Editing a minibinder against shikimate kinase

The target was shikimate kinase from Clostridium.

Target sequence: MNNIILIGMPGCGKTSLGKKASEELGLEFLDLDDYVVDRNGMTIEEMFSRSEDFFRDKESSVVREMTGYKNTIISTGGGVIKRKENMDVLKSCGYIVFIHRVPEKIIENVDTETRPLLKEGKERIYNLYRERKDLYVLYSDKILYNNDSEEEAVKKLKEIVKEYGVIK

Starting binder sequence: NRSEEERRELLRLLEKARKMFEEVEADPDLVEELEFAYELARELREEARQFSEDIQNLFNDFFSRVEVVYDRRRQ

Folding the sequences together gives this model.
Amino acid sequence: MNNIILIGMPGCGKTSLGKKASEELGLEFLDLDDYVVDRNGMTIEEMFSRSEDFFRDKESSVVREMTGYKNTIISTGGGVIKRKENMDVLKSCGYIVFIHRVPEKIIENVDTETRPLLKEGKERIYNLYRERKDLYVLYSDKILYNNDSEEEAVKKLKEIVKEYGVIK
Amino acid sequence: NRSEEERRELLRLLEKARKMFEEVEADPDLVEELEFAYELARELREEARQFSEDIQNLFNDFFSRVEVVYDRRRQ
């Protein structure tokens, strides 16, 4: 009995890869940020406007609820790794996959979607990557490199799910 | 020097990095992943400087191995 937990940078492909893999395997998909929003009736932006700790406390509460799930692909927020207790809970109920994407490709994707891209946004992505990459590695059971095609990444994720997850 | 917890976490990170590098070493098409491994190995080596000589040697050895592959594939 396991869930598959996806961690990684904003823009690394956690949600899109997770949705596609869950659809193709007939599994449930859960976006943890959406769950936090639904549970609290507040947007992520509204929670952060009160404080980052306000959001992180709500995030941690939702993480504790994940112990009641199985056979689910769970996409997490990029900052879930900032609290060790979150990761302890997630390790107890799932196999953790770090979806790795180089900052350059994350930035390229943002340019395609949001045009024009601000300099400040690019620098922020590099800063977050430097701050977090060690934690993503530390907490992961497996690293999935999403630096080529989406089709290749989905194929690899499905293989991980079959081997380590909910499908034997 | 550093707390026992910090030492254990650093060593766990080295173990994770070694496993990651095994995959990268086996597949020369993983170019960007090799860049990531090199960056990580370099940073872990810097972090290890605050610990004992035995700990530093473990990280120096890992970095040197990564550096050999990194340099070879850039030729």
């Amino acid at each position: 009995m396991n869930n598959i937990i996806l961690i990684g940078m904003p823009g690394c492909g956690k949600t899109s890869l997770g949705k596609k893999a869950s659809e193709e395997l007939g599994l449930e998909f859960l976006d943890l940020d959406d769950y936090v929003v639904d549970r609290n009736g507040m947007t992520i932006e509204e929670m952060f406007s009160r404080s980052e700790d306000f959001f992180r406390d709500k995030e941690s509460s939702v993480v504790r609820e994940m112990t009641g799930y199985k056979n689910t692909i769970i996409s997490t927020g990029g900052g879930v790794i900032k609290r060790k207790e979150n990761m302890d809970v997630l390790k107890s109920c799932g196999y953790i996959v770090f979806i790795h994407r180089v900052p350059e490709k994350i930035i390229e994707n943002v340019d395609t979607e949001t045009r024009p891209l601000l300099k400040e946004g690019k620098e922020r992505i590099y800063n977050l990557y430097r701050e977090r990459k060690d934690l993503y590695v530390l907490y992961s059971d497996k690293i999935l490199y999403n630096n080529d095609s989406e089709e290749e990444a989905v194929k690899k994720l499905k293989e991980i799910v079959k081997e380590y997850g909910v499908i034997k | 020097n550093r707390s026992e917890e910090e030492r254990r976490e650093l060593l766990r990170l080295l173990e994770k990095a070694r496993k990651m590098f095994e995959e990268v070493e086996a597949d020369p098409d993983l170019v960007e992943e090799l860049e990531f491994a090199y960056e990580l190995a370099r940073e872990l080596r810097e972090e290890a400087r605050q610990f004992s000589e035995d700990i530093q040697n473990l990280f120096n050895d890992f970095f040197s191995r990564v550096e050999v592959v990194y340099d070879r594939r850039r030729q």

All structures and binding outcomes described here came from a model, and none was measured.

The first mutant changed Lys16 to Glu in the binder's first helix and came out behind the starting design in the prediction. Lys16 had donated a hydrogen bond to the backbone of target Ser140, while lying near the like charge of target Lys91. Glutamate cannot donate that bond, which may have outweighed any relief of repulsion, although the model could not place the mutant reliably.

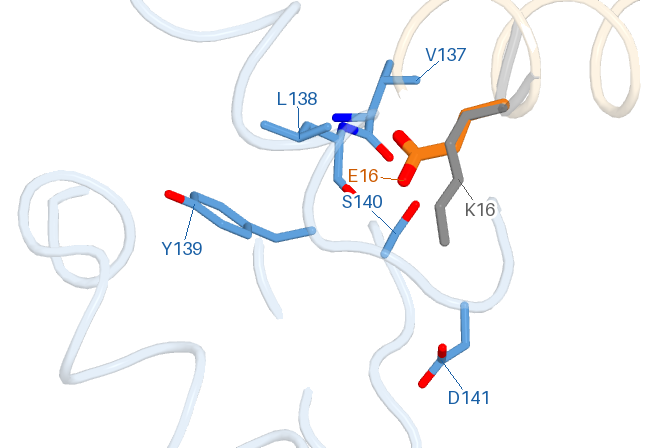
Binder Lys16 (gray) to Glu (orange), overlaid on the starting pose beside target Val137, Leu138 and Ser140 (blue). In every panel, a dashed line is a polar contact in that particular model; some don't hold up in repeat predictions, and the text doesn't count them.

Changing Glu43 to Phe in the second helix made the binder less likely to bind, by the model. In the parent, the best design so far, Glu43 formed a salt bridge with target Lys133 close to target Asp134. No dependable complex emerged for the mutant; presumably an uncharged ring was a poor replacement for the lysine's partner.

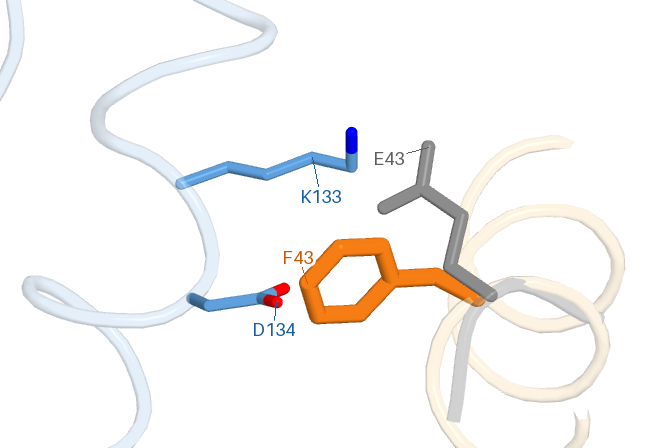
Binder Glu43 to Phe, overlaid on the parent's pose near target Lys133 and Asp134.

The next mutant, Lys16 to Met, was predicted to bind more weakly than the parent. Its position on the target was uncertain. Methionine keeps a long, flexible chain but, like glutamate, offers no donor to the backbone of target Ser140, so both edits suggested that the lysine's amino group mattered.

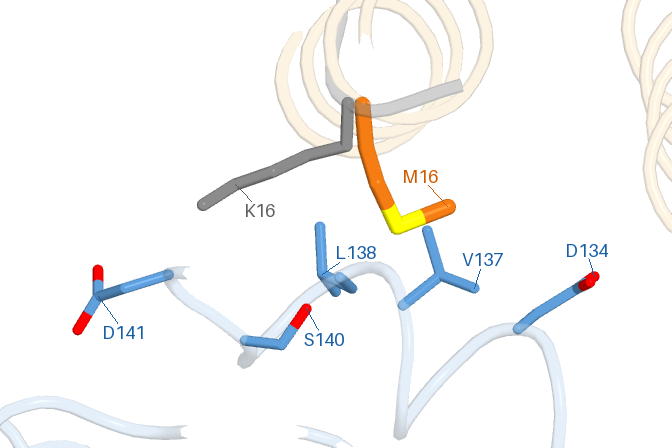
Binder Lys16 to Met, overlaid on the parent's pose near target Val137, Leu138 and Ser140.

Glu33 to Ile, in the second helix, was expected to hurt binding. The glutamate had rested against target Tyr145. A hydrophobic residue might seem a natural neighbor for that ring, but the model found no convincing arrangement with the shorter, branched isoleucine.

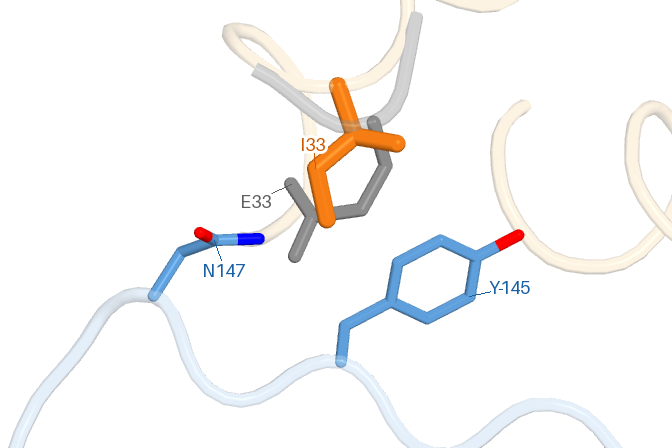
Binder Glu33 to Ile, overlaid on the parent's pose near target Tyr145 and Asn147.

Glu33 to Trp also fell behind in the prediction. With no reliable complex, there was no evidence that its ring could stack on target Tyr145. Hydrophobic side chains of very different shapes had now lost here, hinting that the position suited something polar and flexible.

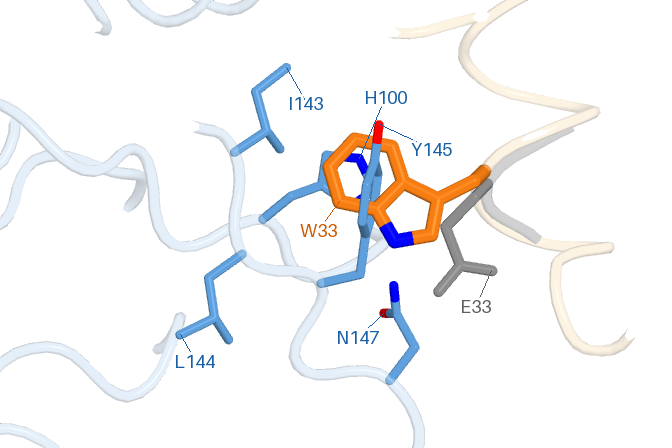
Binder Glu33 to Trp, overlaid on the parent's pose near target His100, Ile143 and Tyr145.

A mutant combining Leu13 to Tyr, Glu33 to Val and Glu43 to Asp was less likely to bind, by the model. In the parent's first helix, Leu13 lay against target Asp134, Val137 and Leu138, while the glutamates met target Tyr145 and Lys133. The mutant could not be placed with confidence, and the loss could not be assigned to any one edit.

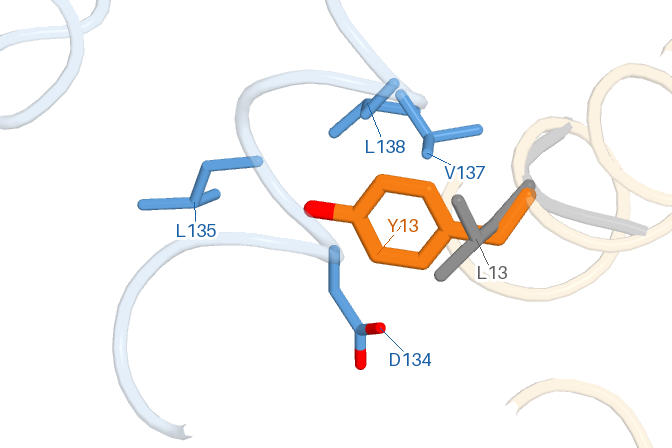
Binder Leu13 to Tyr, overlaid on the parent's pose near target Asp134, Val137 and Leu138.

Glu39 to Gln, in the second helix, left predicted binding about the same and was not kept. Glu39 had lain along target Lys133 and formed a salt bridge with it, whereas glutamine made no persistent contact. Binder Glu32 also came near the like charge of target Asp148. The salt bridge from position 39 therefore appeared dispensable in this parent.

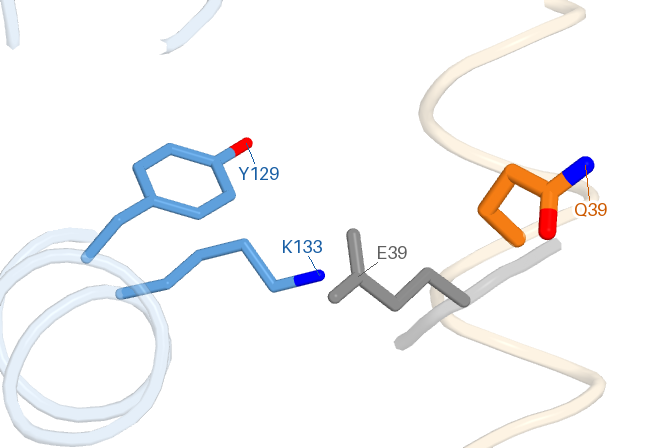
Binder Glu39 to Gln, with target Tyr129 and Lys133.

With Glu39 to Gly, the design was predicted to bind more weakly, and its pose was unresolved. Losing the salt bridge to target Lys133 was an unlikely explanation alone, since glutamine had been tolerated. More plausibly, glycine's flexible backbone destabilized the helix. The starting design remained the parent.

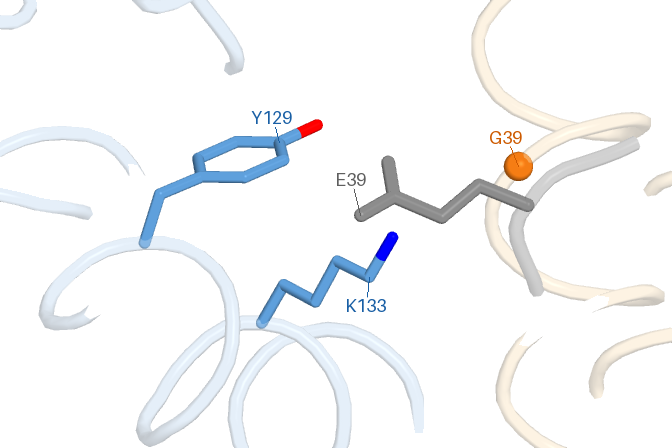
Binder Glu39 to Gly, with target Tyr129 and Lys133.

Glu43 to Asp, made alone, came out ahead in the prediction and became the new parent. The shorter side chain kept the salt bridge to target Lys133, settled against that residue, and no longer sat close to target Asp134. It probably preserved the attraction that phenylalanine could not supply while easing a repulsion. Elsewhere, binder Lys16 gained contact with target Val137 and binder Glu39 hydrogen-bonded to target Tyr129, although binder Glu32 approached target Asp148. The earlier combined mutant had thus probably suffered from its other edits.

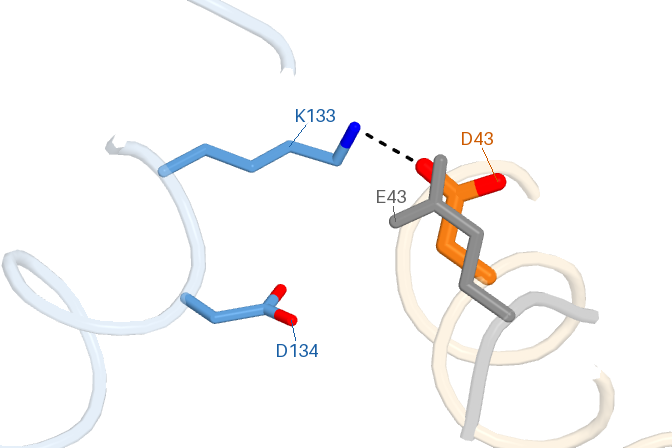
Binder Glu43 to Asp, with target Lys133 and Asp134.

Leu40 to Phe, in the second helix, was predicted to bind more tightly and was carried forward with Asp43. Leucine had touched only target Val137, whereas the ring also reached target Lys133 and Asp134. Broader coverage of this target helix, including the carbon portions of its charged residues, likely explained the gain. It came despite lost contacts between binder Leu13 and target Val137, binder Phe36 and target Phe98, and binder Glu39 and target Tyr129.

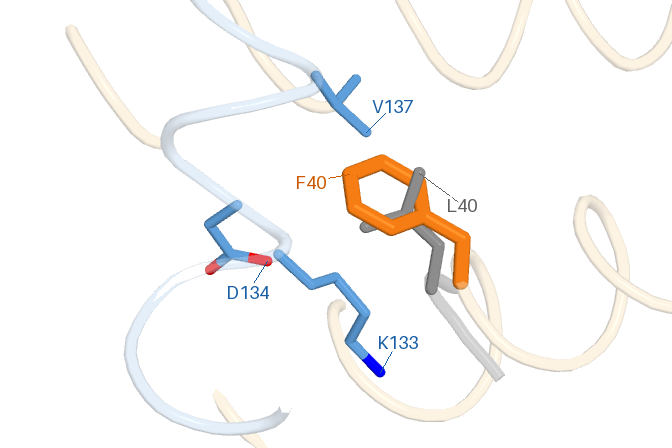
Binder Leu40 to Phe, with target Lys133, Asp134 and Val137.

Leu13 to Tyr, now tried alone, came out far behind the parent in the prediction. Tyrosine touched target Asp134 and Leu138 just as leucine had, so its own contacts did not explain the drop. However, binder Glu9 lost target Leu138, binder Phe36 lost target Tyr145, and binder Glu47 moved away from target Asp134. The bulkier residue may have shifted how both helices sat on the target.

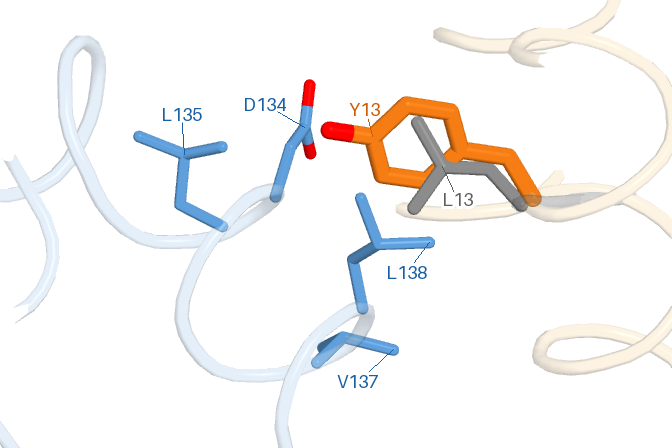
Binder Leu13 to Tyr, with target Asp134, Val137 and Leu138.

Together, Glu9 to Leu, Glu32 to Gln and Phe62 to Ile were expected to help binding, and all three passed into the parent. In the second helix, Glu32 had touched target Asn147 beside the negative charge of target Asp148. Neutral glutamine, which can donate as well as accept hydrogen bonds, bonded to both residues, including the Asn147 backbone, and lay against target Tyr145. Binder Glu39 also regained its hydrogen bond to target Tyr129. In the first helix, Leu9 only grazed target Leu138, on which Glu9 had rested, and position 62 in the third helix made no lasting contact before or after. The contacts pointed to Gln32 as the likeliest contributor, but no mutant isolated it.

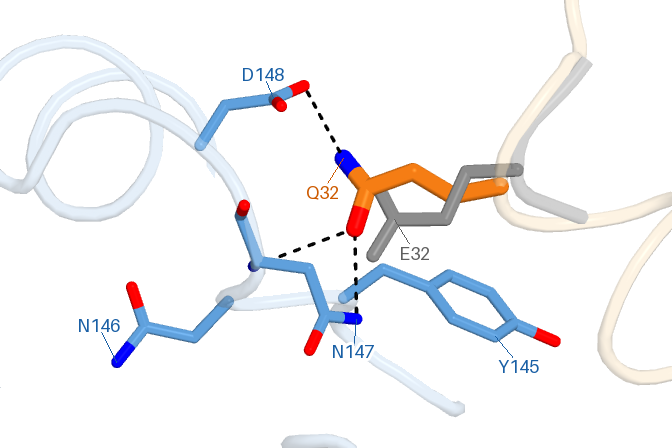
Binder Glu32 to Gln, with target Tyr145, Asn147 and Asp148.

Arg12 to Gln, in the first helix, finished about level with the parent in the prediction, and arginine was retained. Both side chains leaned on target Leu138, suggesting that this contact did not depend on a positive charge.

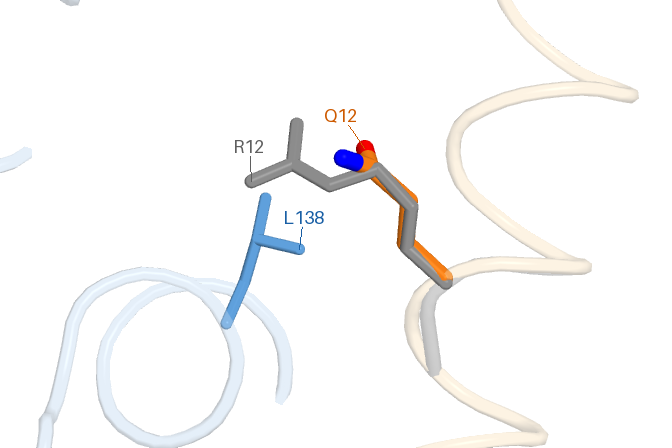
Binder Arg12 to Gln, with target Leu138.

The mutant carrying Leu14 to Met, also in the first helix, was predicted to bind more weakly. Neither residue consistently touched the target, so direct contacts offered no explanation. Binder Met20 did lose contact with target Val137, perhaps because the edit disturbed the binder's internal packing.

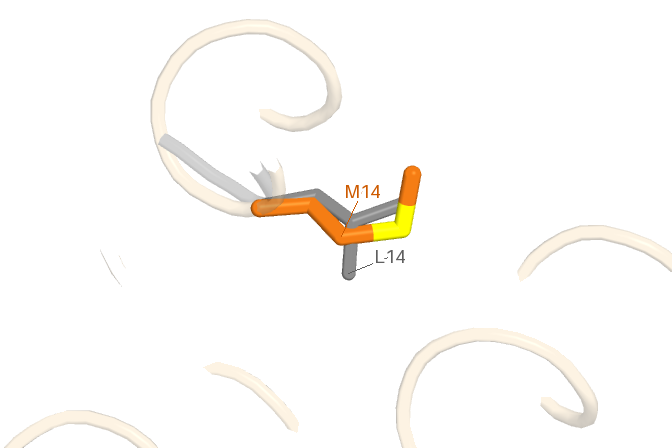
Binder Leu14 to Met, with no target residue near enough to be drawn.

Combining Leu9 to Trp, Lys16 to Trp and Glu47 to Trp made binding far less likely, by the model. In the parent, Leu9 brushed target Leu138, Lys16 lay across target Val137 and Leu138 while bonding to the Ser140 backbone, and Glu47 in the second helix sat near target Asp134. The mutant yielded no trustworthy complex. Crowding by the large rings and loss of the lysine were both plausible causes, but they could not be separated.

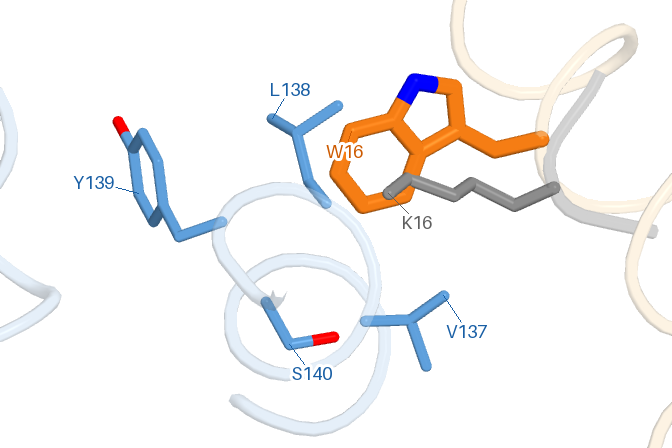
Binder Lys16 to Trp, overlaid on the parent's pose near target Val137, Leu138 and Ser140.

The best design overall carried Glu9 to Leu, Glu32 to Gln, Leu40 to Phe, Glu43 to Asp and Phe62 to Ile. It came out far ahead of the starting design in the prediction, with a confidently modelled interface.

Final binder sequence: NRSEEERRLLLRLLEKARKMFEEVEADPDLVQELEFAYEFARDLREEARQFSEDIQNLFNDIFSRVEVVYDRRRQ

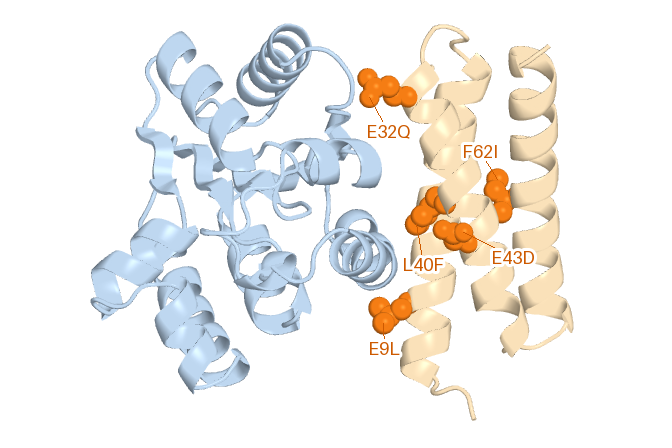
The whole final complex, with the target pale blue, the binder pale orange and the side chains that differ from the start as orange spheres.

Against this target, the predictions favored a binder that covered the surface around target Val137, Leu138 and Tyr145 with closely fitted hydrophobic side chains. Binder Leu13, Met20 and Phe40 contributed, along with the unedited Phe36, which spanned target His100, Lys133, Val137, Ile143 and Tyr145. Around that patch, they favored lysine at binder position 16 for the target Ser140 backbone, glutamate at 33 against target Tyr145, and a short acid at 43 to pair with target Lys133 while clearing Asp134. A neutral amide at 32 probably suited target Asn147 and Asp148, and binder positions 12 and 39 tolerated glutamine. The predictions disfavored tyrosine at 13, methionine at 14, glycine at 39, the hydrophobic replacements tried at 33 and 43, and every mutant that gave up Lys16.